A nanobody against a DUF3997 domain-containing protein, mutation by mutation

The target is a DUF3997 domain-containing protein from Sphingobacteriaceae, and the binder is a nanobody. Residues in both are numbered sequentially along the chains shown here, not by an antibody scheme.

Target sequence: MKKLRLILVTFTFIISCTANEFERKNIIGDYYLTTTDGNKRDVYIDFKLESGDFIGVIPSTVFSVGHDDKYIIAKQHPFTYPSKVDTSITNYYILPIQKQTLSPELGLLGPLTFENFEAKRKKMGIVNILFENVKN

Starting nanobody: EVQLVESGGGVVQPGGSLRLSCAASGSEIKPFYMAWYRQAPGKQRELVALILRKGDTYSADSVKGRFTISRVNAKDTVYLQMNSLRPEDTALYYCYMFGKVGSRYLAYWGQGTLVTVSS

Modelled complex:
Amino acid sequence: MKKLRLILVTFTFIISCTANEFERKNIIGDYYLTTTDGNKRDVYIDFKLESGDFIGVIPSTVFSVGHDDKYIIAKQHPFTYPSKVDTSITNYYILPIQKQTLSPELGLLGPLTFENFEAKRKKMGIVNILFENVKN
Amino acid sequence: EVQLVESGGGVVQPGGSLRLSCAASGSEIKPFYMAWYRQAPGKQRELVALILRKGDTYSADSVKGRFTISRVNAKDTVYLQMNSLRPEDTALYYCYMFGKVGSRYLAYWGQGTLVTVSS
């Protein structure tokens, strides 16, 4: 019983220290690529409120993004708890850029198939926005 | 499977009150921010109120002073107390949460509960 308590305390202390760190890279305006893990397996898009708090917009796992002055585009591999990330599926998103809002997701198109994404962005005149990979 | 189930909607007269509940199953709500949205017929869905993990709240201007969002993490439930209800509050009300599930950040929506304010 005493040996088991010591091991448990040590293990849980280490896990708790790593779970609370956020790393953010600005996309444009108040939108950010955010991760809590050094291998970037949980990247999502969030939005900075005027208060400085962050709320989520596009769920994990985002692996590629692009933008112009009006839109963000993103690629995402879906995850369904408790199953693993399915890297054979790519969801596409088109996100209108909002300013100073509580609804940063307003007008979000997605998840889209590749075919529907290409059709939508041709209709919207944004085929020139290029994707850049999230990884280093 | 993670699910959000709303309850507490119904028909109420102008000036009346209702309390909406949203119960989460398949996950605790503690790592999530939670929100209520509403959609009236023929209108876009709009945010009503938002509560962060720390308990900080935000409300749409149209409901300030009348609606209060709250959360009870021990019950995995978020509430919307609606007072001084008006006909323009008639809508389908949706629960929403965004946060960490396992090793990923995910978004979940409920299916909605109908609130009708009419005489």

Every structure described below is a model, and every verdict on binding is a prediction computed from such models, not a laboratory measurement.

Round 1 tested Y105->D in CDR3, the nanobody's third binding loop. The mutation is predicted to destabilize the complex severely, so the starting design remained the best design so far. In that design, the binder's Y105 lay against T36, D42 and Y44 of the target, while its backbone hydrogen-bonded to S60. With aspartate there, the model no longer settled on a trustworthy arrangement, so the new contacts can't be read. A likely reason for the loss is charge: aspartate swaps a large aromatic ring for a small acidic group, in a spot close to the target's own acidic D42.

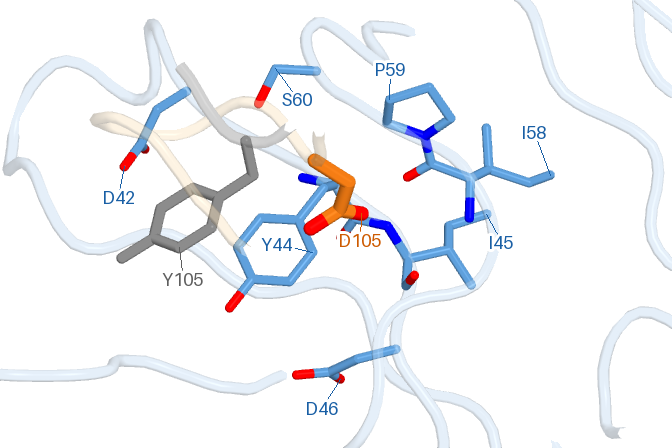
Y105->D laid onto the earlier design's pose, with the old side chain in gray, the new one in orange and target residues including D42, Y44 and S60 in blue. Here and below, any dashes link polar atoms that lie close in one sampled model; some don't hold up in repeat predictions, and the text doesn't count them.

Round 2 turned to G102->T, also in CDR3. Here too the predicted effect is strongly negative, and the starting design was kept. The binder's G102 made only slight contact with the target's Y81, so little direct contact was at stake, and the threonine version gave no reliable pose to compare. Glycine has no side chain, and perhaps the loop has no room for one here, but the contacts alone don't explain so large a drop.

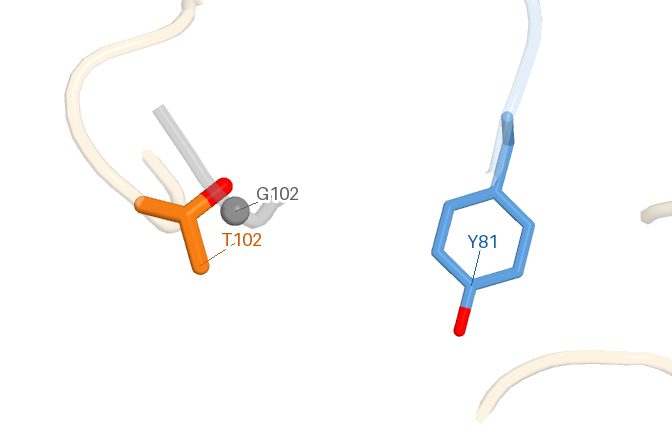
G102->T, shown with the target's Y81.

Round 3 moved to CDR2, the second binding loop, with L52->N. Predicted affinity decreases sharply, and the mutation was dropped. The binder's L52 had rested against the target's D53. Asparagine is similar in size to leucine but polar, and its model was too uncertain to show what replaced that contact. The loss may reflect a need for a greasy side chain at this position, even though the neighbor it touches is acidic.

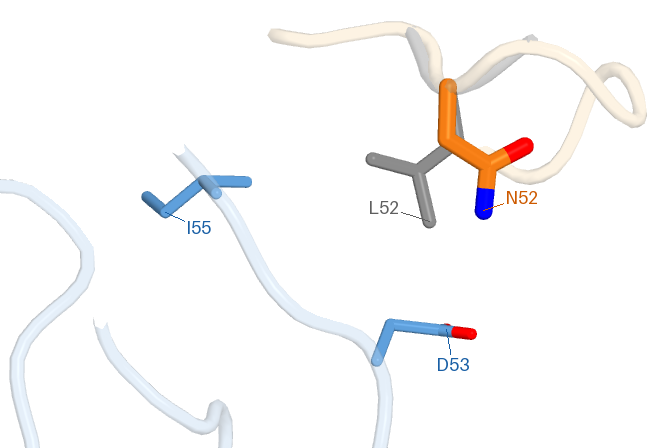
L52->N laid onto the earlier design's pose, near D53 and I55 of the target.

Round 4 tried Y108->L, near the end of CDR3. It is expected to hurt binding badly, and the starting design still stood. Like G102, the binder's Y108 only grazed the target's Y81, and the leucine version had no dependable pose. Leucine keeps the position hydrophobic but removes the aromatic ring and its hydroxyl. Such a faint contact doesn't account for the size of the loss; the tyrosine may matter more within the nanobody than against the target.

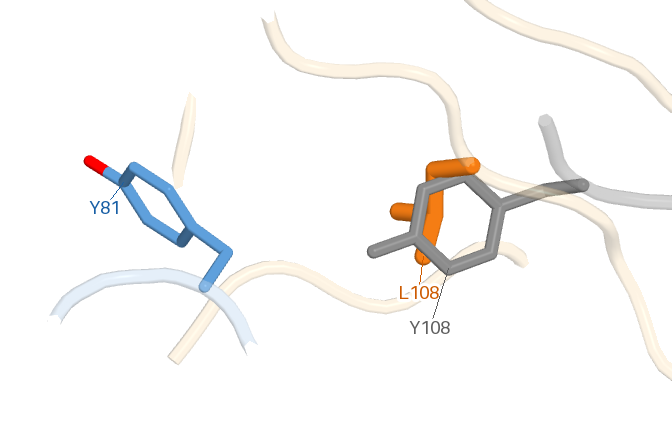
Y108->L, shown with the target's Y81.

Round 5 made the opposite kind of swap, L106->Y, again in CDR3. The complex is predicted to be far less stable with it, so leucine stayed. The binder's L106 packed against F79 of the target, a contact between two hydrophobic side chains. Tyrosine could in principle have stacked on that ring, yet no convincing pose emerged. It is larger than leucine and carries a polar hydroxyl, and one or both may be poorly tolerated here.

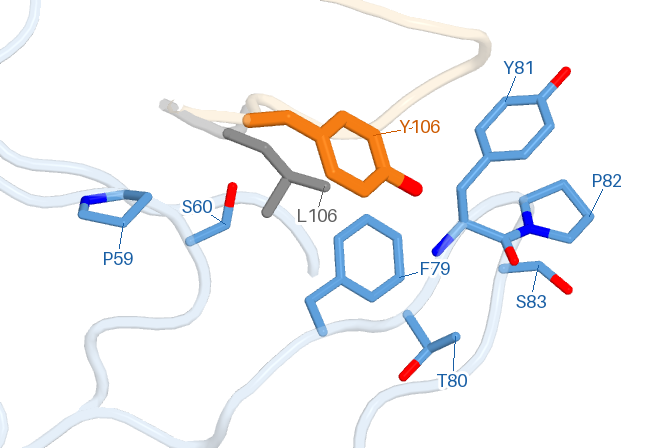
L106->Y, with F79, Y81 and neighboring target residues.

Round 6 introduced D56->K in CDR2. This one is predicted to stabilize the complex, and it was carried forward as the new best design so far. The binder's D56 had sat close to the target's D53, placing two negative charges side by side. Lysine reverses the binder's charge, and the model shows it forming a salt bridge with D53. Replacing a repulsion with an attraction is a natural explanation for the gain.

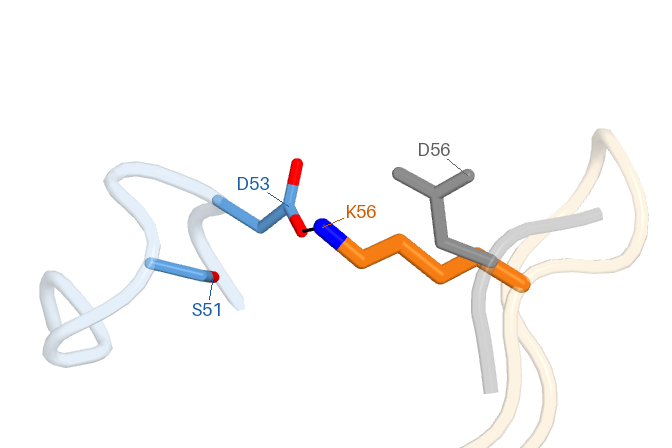
D56->K, shown with S51 and D53 of the target.

Round 7 built on the K56 design with F98->M in CDR3. Its predicted effect is heavily negative, and the K56 design was retained. The binder's F98 nestled among Y44, G56, I58 and P59 of the target. Methionine is also hydrophobic, but it is flexible and lacks a ring, and its modeled pose was not one to trust. That hints that greasiness alone may not be enough in this patch.

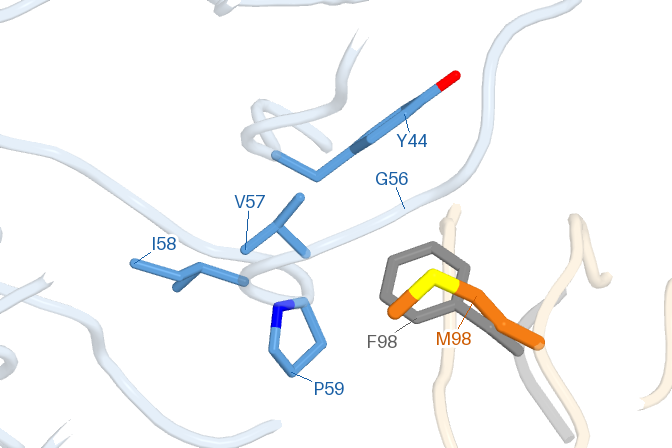
F98->M, with target residues Y44, G56, V57, I58 and P59.

Round 8 returned to the glycine tested earlier, this time with G102->D. Predicted affinity falls steeply again, and the best design so far was unchanged. This time there was a pose to examine: the aspartate touched the target's F79 only lightly, in place of the glycine's slight contact with Y81. Elsewhere, the binder's R104 came close to the target's R41, pairing two positive charges. That could contribute to the loss, though it seems a small change for so large an effect. Both side chains tried at position 102, one neutral and one charged, fared badly.

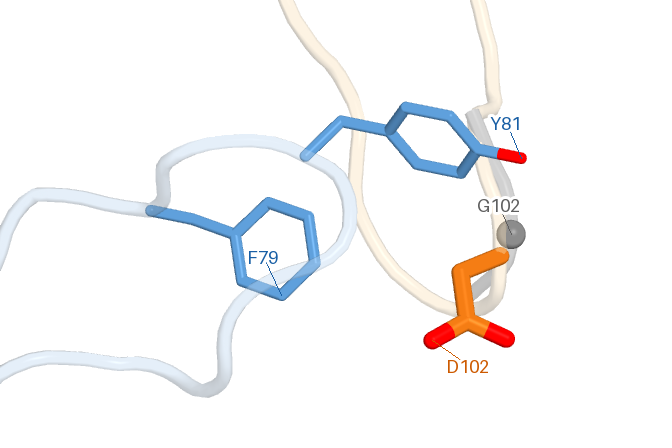
G102->D, shown with F79 and Y81 of the target.

Round 9 went back to position 105 with Y105->M. The prediction barely moved in either direction, so the mutation was not adopted. Methionine kept the packing against the target's Y44 and the backbone hydrogen bonds to S60, but gave up the contact with T36. Around it, the binder's R104 lost its contacts with R41, while K100 gained a salt bridge with the target's D37. Methionine is long and uncharged, which may be why it can stand in for tyrosine here.

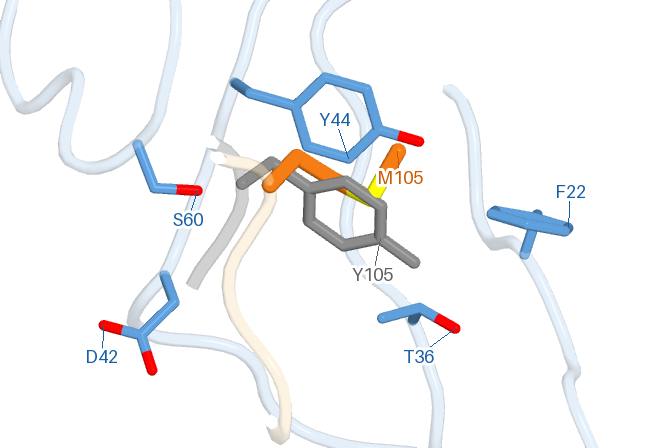
Y105->M, with F22, T36, D42, Y44 and S60 of the target.

Round 10 placed a smaller side chain at the same spot, Y105->T. It is predicted to weaken binding greatly, and tyrosine remained. On paper the threonine did well: it still touched the target's Y44, kept its backbone bonds to S60 and added hydrogen bonds to D42. The binder's R104, however, lost its packing on D42 and S60 and its hydrogen bond to T61. A short side chain probably fills this site poorly, and the added hydrogen bonds evidently didn't make up for it.

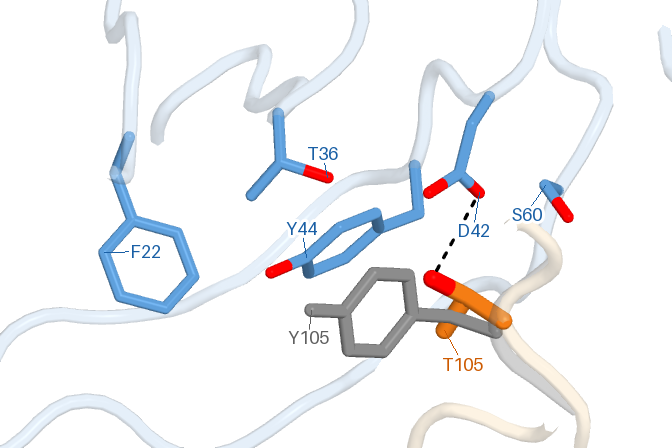
Y105->T, with T36, D42, Y44 and S60 among the target residues drawn.

Round 11 went smaller still, with Y105->S. The complex is again expected to be much weaker, and the best design so far held its place. Serine's side chain hydrogen-bonded to S60 of the target, and the residue still touched Y44, but the contact with T36 was gone and the binder's R104 again lost its bond to T61. Methionine had also given up T36 without a penalty, so that contact is unlikely to be the deciding one. Lost bulk is the simpler reading, and it fits threonine as well.

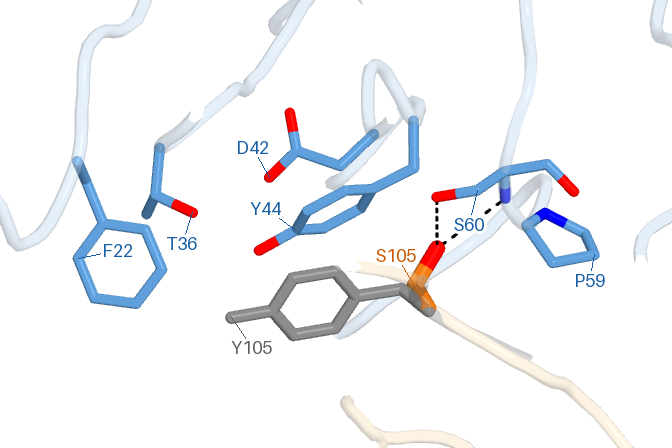
Y105->S, with T36, D42, Y44, P59 and S60 among the target residues drawn.

Round 12 changed the neighboring CDR3 residue, R104->P. The predicted effect is a large loss, and the arginine was kept. The binder's R104 was among its busiest residues, packing against R41, D42, S60, F79 and V85 of the target and hydrogen-bonding to T61 and to the backbone of R41. Proline is short and rigid, so it can't reach as arginine does and may also disturb the loop. Its model offered no firm pose to settle the matter.

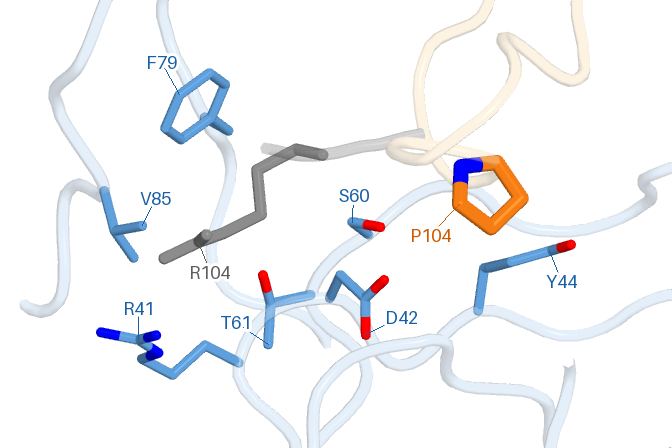
R104->P laid onto the earlier design's pose, with R41, D42, T61, F79 and V85 among the target residues drawn.

Round 13 tried R104->L at the same position. Here binding is predicted to improve, and the design carrying both K56 and L104 became the best design so far. Leucine gave up the arginine's hydrogen bonds and its contact with the target's R41, yet still packed against D42, S60, F79 and V85. A plausible reason is that a hydrophobic side chain suits F79 and V85 better than a charged one does, and leucine also takes a positive charge away from R41.

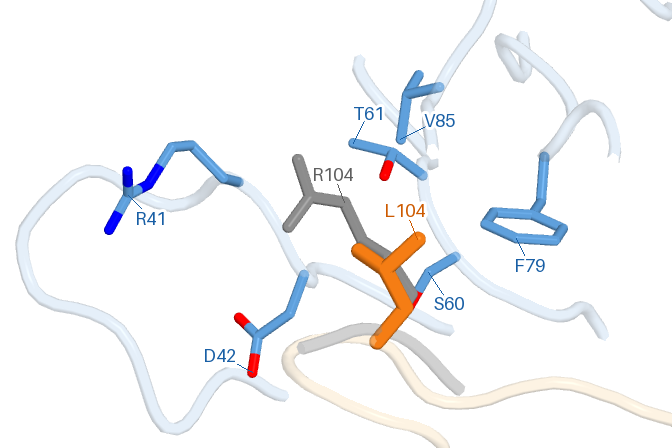
R104->L, with R41, D42, S60, T61, F79 and V85 of the target.

Round 14 revisited position 98 with F98->W. The mutation is predicted to be close to neutral, so phenylalanine stayed. Tryptophan kept all four of the target contacts, Y44, G56, I58 and P59, while the binder's Y105 lost its touch on F22. One aromatic ring system appears able to replace another here, with no clear benefit from the larger one.

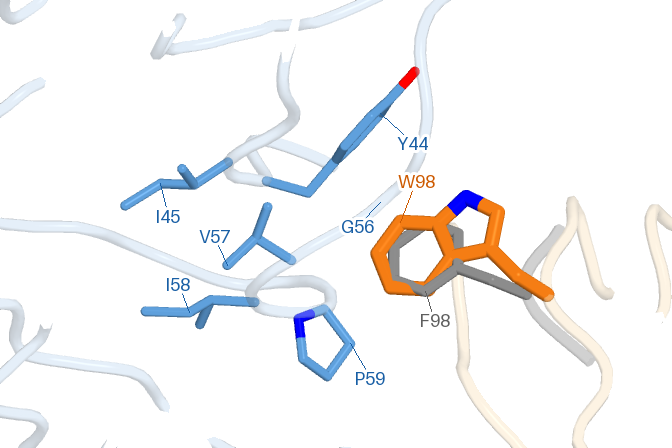
F98->W, with Y44, G56, I58 and P59 among the target residues drawn.

Round 15 put a positive charge at position 105, with Y105->R. It is expected to harm binding severely, and the design was left as it was. Arginine is long, and the target's acidic D42 is nearby, so an attraction seemed possible, but the model reached no clear pose. Since aspartate failed here too, a charge of either sign looks unwelcome at this position.

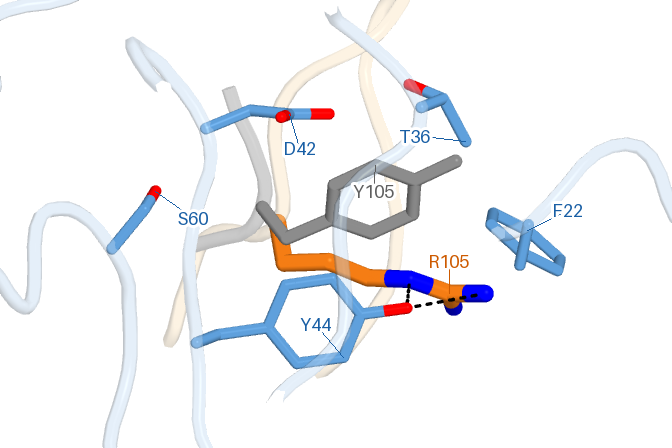
Y105->R, with F22, T36, D42, Y44 and S60 of the target.

Round 16 tested F98->L. Predicted affinity drops by a wide margin, and phenylalanine was kept. As with methionine, the modeled interface lost its definition once the ring was gone. Leucine and methionine are both hydrophobic and both failed, whereas tryptophan held level, so the aromatic ring itself seems to be what counts.

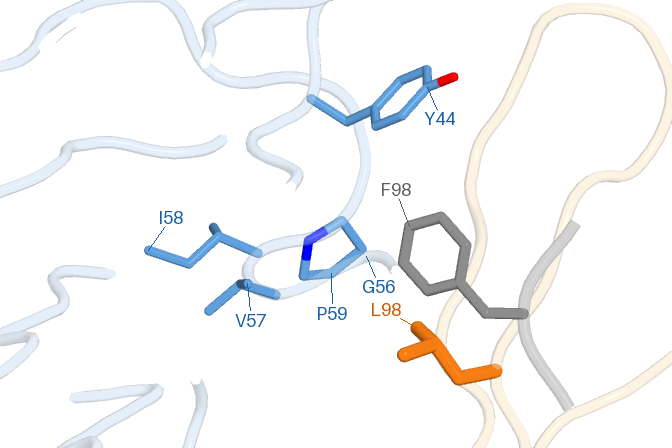
F98->L, with target residues Y44, G56, V57, I58 and P59.

Round 17 reached CDR1, the first binding loop, with Y33->R. The mutation is predicted to destabilize the complex, though less drastically than many of the others, and it was not carried forward. Arginine preserved both of the tyrosine's contacts, packing on the target's I55 and hydrogen-bonding to the backbone of G56. The binder's Y105 lost its contact with F22, but the same loss came with the neutral F98->W, so it is a weak explanation. Placing a charge against the hydrophobic I55 may be the cost.

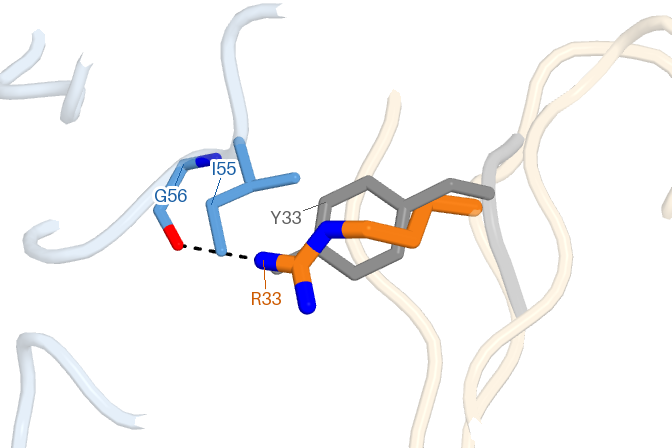
Y33->R, shown with I55 and G56 of the target.

The overall best is therefore the round 13 design, which differs from the start by D56->K and R104->L. It is predicted to bind far better than the starting nanobody, with a confidently modeled interface.

Final nanobody: EVQLVESGGGVVQPGGSLRLSCAASGSEIKPFYMAWYRQAPGKQRELVALILRKGKTYSADSVKGRFTISRVNAKDTVYLQMNSLRPEDTALYYCYMFGKVGSLYLAYWGQGTLVTVSS

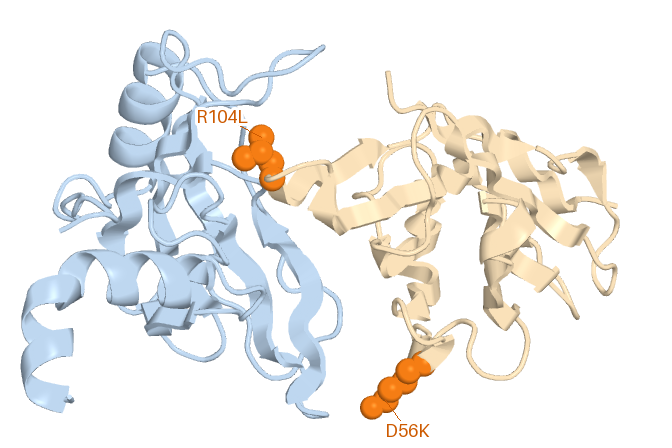
The whole final complex, with the target in pale blue, the binder in pale orange and the side chains that differ from the start as orange spheres.

What does this target want from a binder? At its acidic D53, the predictions favor a positive charge, as K56 provides, over a negative one. Around Y44, G56, I58 and P59, they favor an aromatic ring at position 98: phenylalanine and tryptophan came out level, while leucine and methionine did not hold up. Near Y44 and S60, position 105 calls for a large, uncharged side chain. Tyrosine and methionine served about equally, whereas small residues and charges of either sign were costly, even when hydrogen bonds to the target remained.

Beside F79 and V85, leucine is favored at position 104 over arginine, and proline should be avoided. Leucine is also the better choice at 106, where tyrosine failed, and at 52, where asparagine did, though each of those rests on a single substitution. Y33 is best left as a tyrosine rather than made an arginine. G102 and Y108 are also best left alone, though their slight contacts with the target don't show why. Y37, L47, L50 and Y58 contact the target in the final model too, but they were never varied, so their importance remains untested.